# Fitting a minibinder to a bacterial toxin

The surface this binder covers has two parts: an exposed strand near the target's N-terminus, and the neighbouring faces of two helices. It mixes hydrophobic side chains with charges of both signs. The target is a toxin from Gammaproteobacteria, possibly just one domain of it, and the binder is a 72-residue miniprotein.

Target sequence: MKKFRLSAAADADLRKIAEYTSQHWGQPQRDAYISELFDAFGRLSDTPEIATRAEGIRAGYRKFPQGSHVIFFRDSDTHSIEIIRVLHKRMDEDAHFSSP

Starting binder: MEVEIEIDLGDNPRATSKDPNYTPRILAVLSDGSTLTAYLILRKKDEPTPVGVPIRTDDPNAKTVKATVDLD

At the start, the binder's fifth strand pairs with the target's strand, with backbone hydrogen bonds from binder Pro50 and Gly52 to target Leu6 and Phe4. Its third and fourth strands lie against the helices.

Every structure here is predicted, and every verdict is computed from the modelled interface rather than measured. A script chooses the mutations, all in the binder, and each variant is compared with the parent, the best design so far.

1. What do R25E/A28G/Y39F do on the third and fourth strands? Prediction: the variant ranks higher and becomes the parent. Binder Arg25 forms a salt bridge with target Asp11 but also lies against the positive target Arg15. Glu25 gives up that bridge and only grazes Arg15, plausibly relieving repulsion. Gly28 loses alanine's packing on target Asp31 and Ile34, while Phe39 adds Ile34 to the ring's contacts with target Ser35 and Phe38. No single mutation can take the credit.

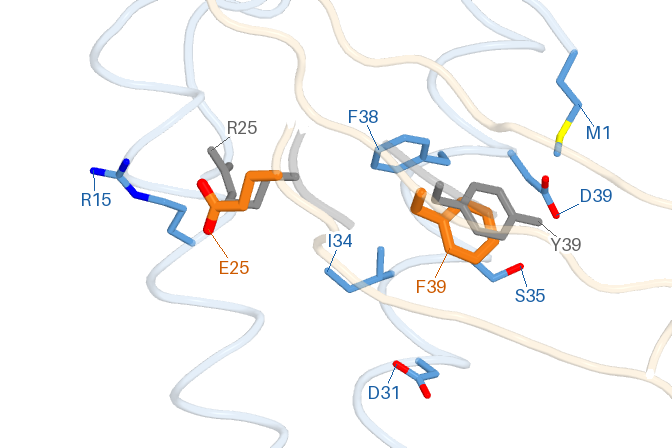
Y39F and R25E near target Arg15, Ile34, Ser35 and Phe38, with old side chains gray, new ones orange and target residues blue. Each close-up shows one of several predicted models, with close polar atoms joined by dashes; the text follows the consensus of the predictions, so the two can differ.

2. How does P50S/K66T fare? Prediction: the calculation favors it, and both mutations carry forward. On the pairing strand, Pro50 rests against target Leu6 and Asp11. Ser50 keeps the backbone bond to Leu6 and trades the packing for a hydrogen bond to Asp11, a natural match between a small hydroxyl group and a carboxylate. Binder position 66 has no lasting target contact before or after, so serine is the likelier cause.

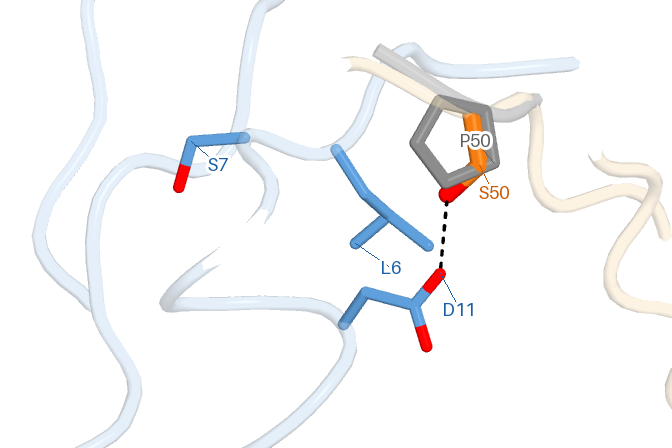
P50S beside target Leu6, Ser7 and Asp11.

3. What happens with F39Y/L40A/V51T/G52P? Prediction: it ranks lower, so the parent stays. Pro52 gains contact with target Phe4, Leu6 and Phe38 but loses glycine's backbone hydrogen bond to Phe4. Proline has no amide hydrogen to donate, and weakened strand pairing may outweigh the added packing. Thr51 swaps contact with target Lys3 for a hydrogen bond to target Arg5, while the contacts of binder positions 39 and 40 are unchanged.

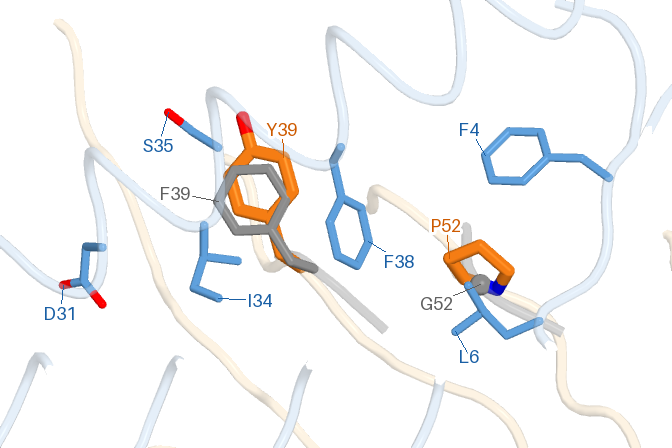
G52P and F39Y with target Phe4, Leu6, Ile34 and Phe38.

4. Where does E25R/F39Y/T49E/S50P land? Prediction: these mutations are expected to hurt and are dropped. In the current parent, Glu25 forms a salt bridge with target Arg15. Arg25 bridges to target Asp11 instead and puts positive charge beside Arg15, while binder Arg43 loses its own bridge to Asp11. Pro50 removes serine's hydrogen bond, and Glu49 brings negative charge near target Glu82. Together these costs seem to exceed the value of Tyr39's new hydrogen bond to target Ser35.

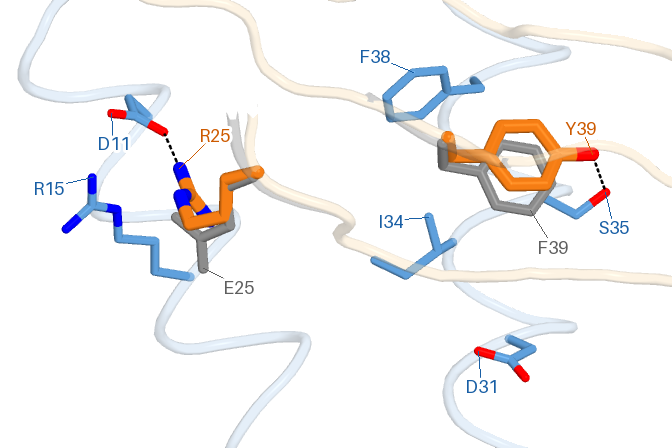
F39Y and E25R with target Asp11, Arg15, Ser35 and Phe38.

5. What is the effect of L30R/P54A? Prediction: the ranking is essentially unchanged, and the parent is kept. Leu30 touches target Asp31, whereas Arg30 reaches along the helix to target Ala32 and Ser35, hydrogen bonding to the latter. Ala54 exchanges proline's packing on target Met1 and Phe38 for a backbone bond to target Lys2. Gains and losses appear to cancel.

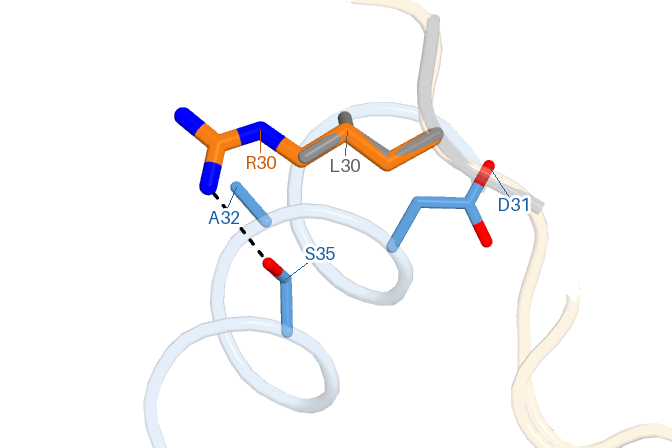
L30R next to target Asp31, Ala32 and Ser35.

6. How does the calculation judge L27Q/V29R/S50M/D72E? Prediction: the variant is disfavored and set aside. Met50 lies against target Leu6 and Asp11 but cannot replace serine's hydrogen bond to the carboxylate. On the third strand, Gln27 touches target Phe38 and loses the backbone hydrogen bond to target Arg30, and Arg29 bonds to target Ser35 instead of Asp31. Binder Phe39 also lets go of target Ile34 and Ser35. This suggests a poorer fit along the helix, despite a new bond from Glu72 to target Lys3.

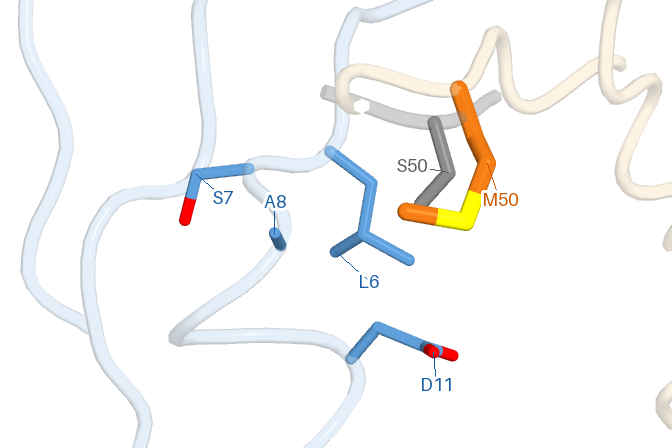
S50M alongside target Leu6, Ser7, Ala8 and Asp11.

7. What comes of G28N/L40G/G52F? Prediction: it ranks far lower and is discarded. In the parent, Gly28 and Leu40 hardly meet the target, while Gly52 pairs with target Phe4. The variant cannot be placed reliably, so there are no new contacts to interpret. A phenyl ring might crowd the strand pairing, or a flexible glycine at position 40 might weaken the binder's sheet, but both ideas are conjecture.

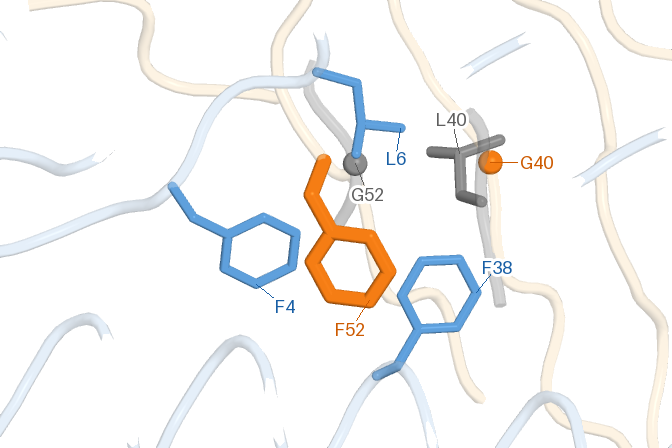
G52F and L40G with target Phe4, Leu6 and Phe38.

8. And R43H/T49W/G52Y/P54E? Prediction: the calculation strongly disfavors this set, and the parent stands. The mutations remove binder Arg43, which forms a salt bridge with target Asp11, and put a charge where Pro54 meets the hydrophobic target residues Met1 and Phe38. They also add large rings at binder positions 49 and 52. Any of these could matter, but the modelled arrangement is too uncertain to say which.

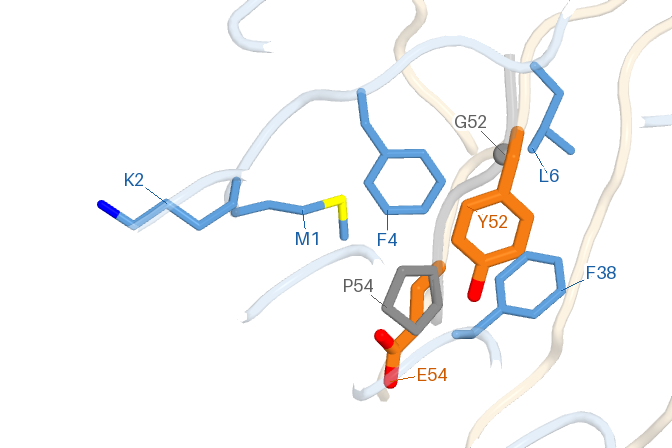
G52Y and P54E near target Met1, Phe4, Leu6 and Phe38.

9. How does L27F/G52L compare with the parent? Prediction: it ranks much lower and is not kept. Leu52 retains the backbone bond and adds packing on target Phe4, Leu6, Phe38 and Phe41. Phe27 spreads across target Leu14, Arg15, Ala18, Ile34 and Phe38. Yet binder Val29 and Leu30 lose their hold on target Asp31, and binder Phe39 loses target Ile34. Two enlarged side chains may overfill the space between the proteins, so additional hydrophobic contact need not mean a better fit.

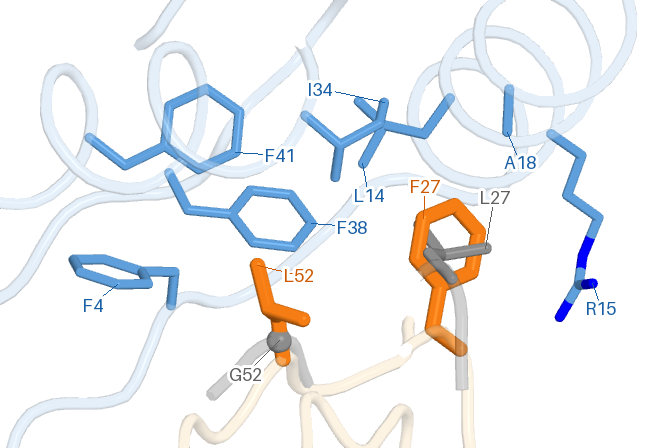
L27F and G52L among target Phe4, Leu14, Ile34, Phe38 and Phe41.

10. What do P48S/T49G/S50P do where a loop enters the pairing strand? Prediction: they are expected to hurt, so none is retained. Ser48 loses the backbone hydrogen bond that Pro48 makes with target Ala8, and Pro50 again gives up the hydrogen bond to target Asp11. Gly49, like threonine, only skims the target. The lost bonds and a floppier loop are both reasonable explanations.

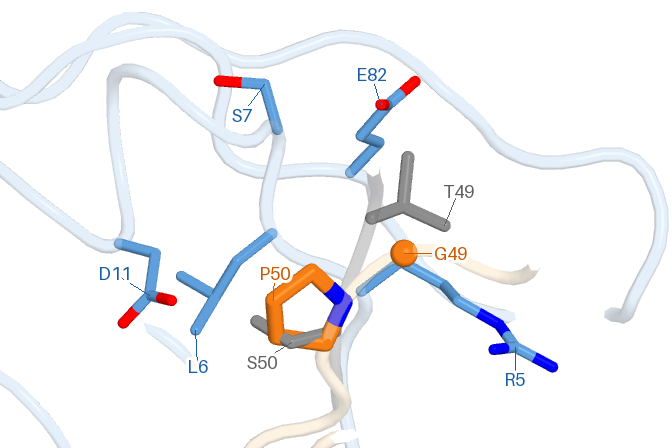
S50P and T49G beside target Arg5, Leu6, Ser7 and Asp11.

11. Where does E25Q/V29Y/T49Y rank? Prediction: about level with the parent, which remains in place. Gln25 replaces the salt bridge to target Arg15 with simple packing. Tyr29 preserves the backbone hydrogen bond to target Asp31, and Tyr49 settles against target Arg5, which threonine only brushes. The bridge at binder position 25 therefore seems dispensable, although the added packing may be compensating.

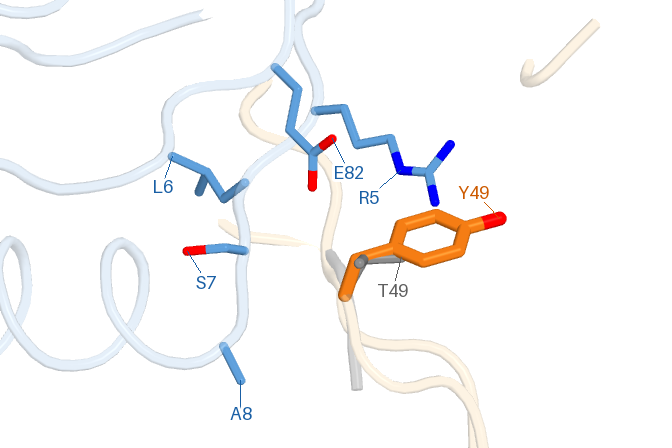
T49Y with target Arg5, Leu6, Ser7 and Glu82.

12. What follows from L30K/L40E/S50I/L71W? Prediction: the variant is heavily disfavored and goes no further. Ile50 keeps the strand pairing but offers target Asp11 a hydrocarbon in place of a hydrogen bond. Lys30 loses leucine's contact with target Asp31, while binder positions 40 and 71 remain marginal to the interface. The contacts do not fully explain so large a drop; a charge replacing Leu40 may also disturb the binder's fold.

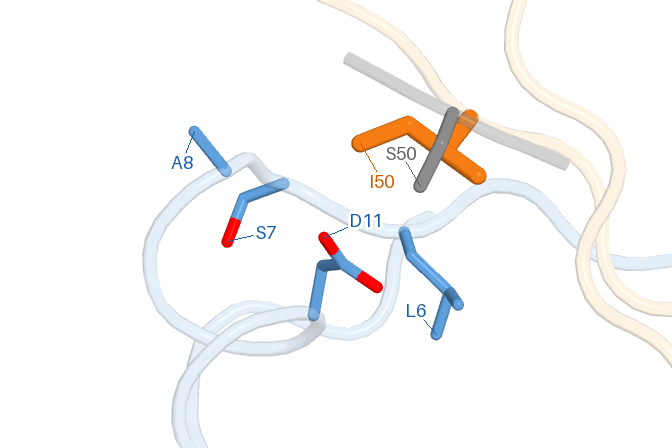
S50I near target Leu6, Ser7, Ala8 and Asp11.

13. How does L30R/T49D/V51I/L71V turn out? Prediction: it ranks higher and is the new parent. Ile51, slightly longer than valine, reaches target Arg5 as well as Lys3, both of which offer hydrocarbon stems for packing. Val71 gains a backbone hydrogen bond to Arg5, and binder Arg30 contacts target Ala32 and Ser35 in place of Asp31. Asp49 sits near the like-charged target Glu82, so the gain may come from engaging Arg5 despite some repulsion.

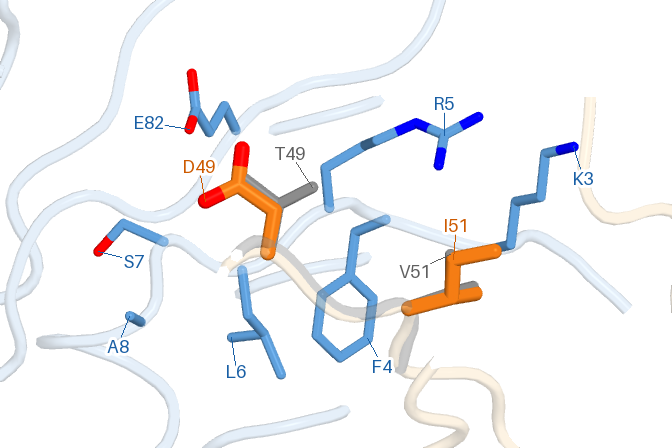
V51I and T49D with target Lys3, Arg5 and Glu82.

14. What about E25W/S50N/V71L? Prediction: it is expected to hurt considerably, and the parent is unchanged. Asn50 keeps serine's hydrogen bonds and also presses on target Asp11, so those bonds alone do not secure a good rank. Trp25 lies on target Arg15, which Glu25 only grazes in this parent. Binder positions 51 and 71 both lose target Arg5, and binder Leu27 loses its bond to target Arg30. Added bulk and lost contacts may share the blame.

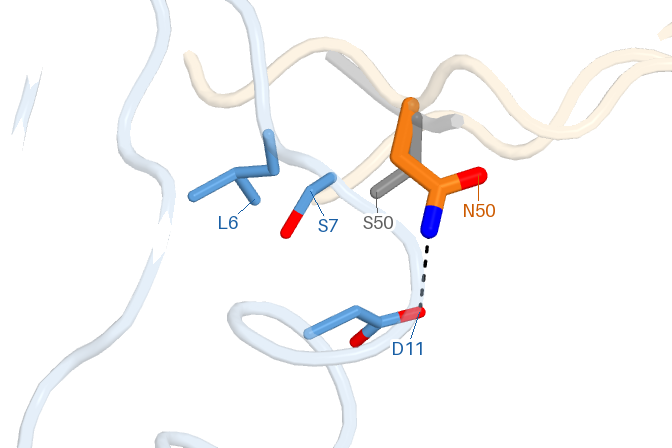
S50N next to target Leu6, Ser7 and Asp11.

15. What is the verdict on I5V/T35G/G52V/P54A? Prediction: the calculation favors it, and all four mutations carry forward. Val52 keeps glycine's backbone bond to target Phe4 and adds packing on target Phe4, Leu6, Phe38 and Phe41. Leucine reaches the same cluster in variant 9, but valine is more compact and well suited to strands, so it may fill the space without crowding. Ala54 maintains contact with target Phe38, and binder positions 5 and 35 stay off the interface. Valine is the likeliest contributor, though it is not tested alone.

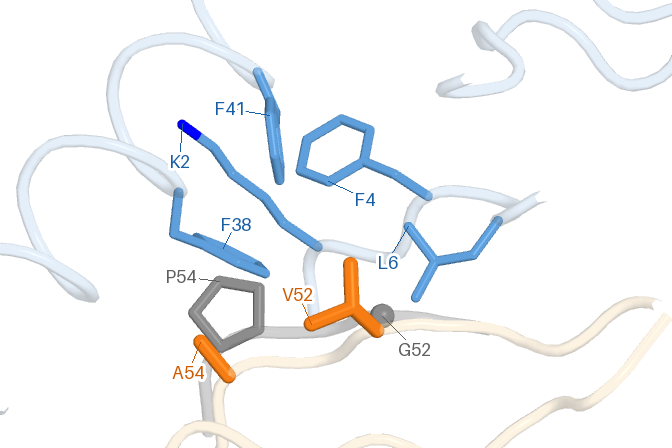
G52V and P54A among target Phe4, Leu6, Phe38 and Phe41.

16. How does E25Q/I41N/V52Y do? Prediction: it ranks far below the parent and is dropped. No dependable model of the complex emerges. Asn41 replaces an isoleucine that rests on target Leu6 and Asp11, and Tyr52 puts a large ring where valine meets the hydrophobic cluster. Since Gln25 appears tolerated in variant 11, these two are the stronger suspects.

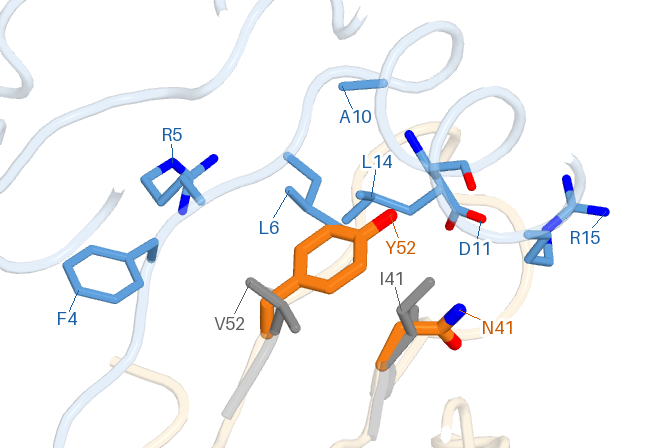
V52Y and I41N, overlaid on the parent's pose, with target Phe4, Leu6, Asp11 and Leu14.

17. What results from L27F/D70G? Prediction: the pair is strongly disfavored and is not adopted. Phe27 keeps target Leu14 and Ile34 but exchanges target Arg15 for Phe38. Nearby, binder Val29 and Arg30 lose their hydrogen bonds to target Asp31 and Ser35. Gly70 retains a backbone bond to target Lys3 but forfeits aspartate's salt bridge. Crowding at the helix, the missing charge pair or both could be responsible, even though new salt bridges form elsewhere.

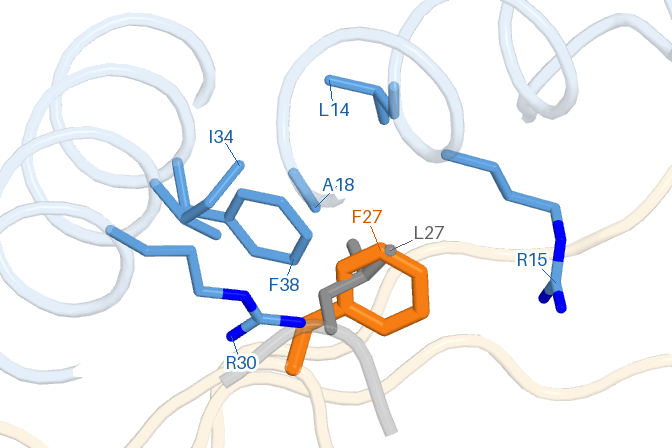
L27F with target Leu14, Arg15, Ile34 and Phe38.

The best design overall is variant 15, which ranks far above the start and has a confidently predicted interface. It carries I5V/R25E/A28G/L30R/T35G/Y39F/T49D/P50S/V51I/G52V/P54A/K66T/L71V.

Final binder: MEVEVEIDLGDNPRATSKDPNYTPEILGVRSDGSGLTAFLILRKKDEPDSIVVAIRTDDPNAKTVTATVDVD

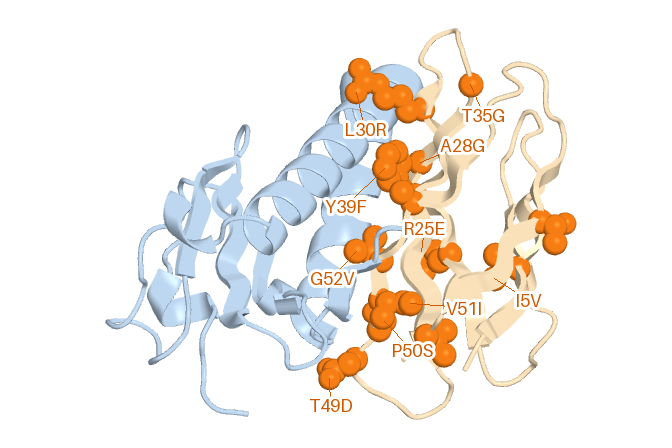
The final complex, with the target pale blue, the binder pale orange and side chains that differ from the start shown as orange spheres.

What does this target want from a binder? Because mutations come in groups, the preferences at single positions are inferences. The predictions favor a strand paired with target Phe4 and Leu6 through the backbone of binder positions 52 and 50. At 50 they favor a small serine that hydrogen bonds to target Asp11; variants with proline, methionine, isoleucine or asparagine all rank lower. At 52 they favor a compact valine against the hydrophobic cluster, while variants with proline, leucine or an aromatic ring fall behind.

Over the helices, the favored binder has hydrophobic Leu27, Phe39 and Ile41, backbone hydrogen bonds from positions 27 and 29, and Arg43 paired with target Asp11. Glutamate, or perhaps glutamine, suits binder position 25 beside target Arg15. Along the target's strand, binder Ile51 and Asp49 engage target Arg5, and binder Asp70 pairs with target Lys3. The predictions argue against arginine or tryptophan at binder position 25, phenylalanine at 27, and replacing Leu40, which may support the fold. Overall, they favor side chains that fill the available space while leaving the backbone hydrogen bonds intact.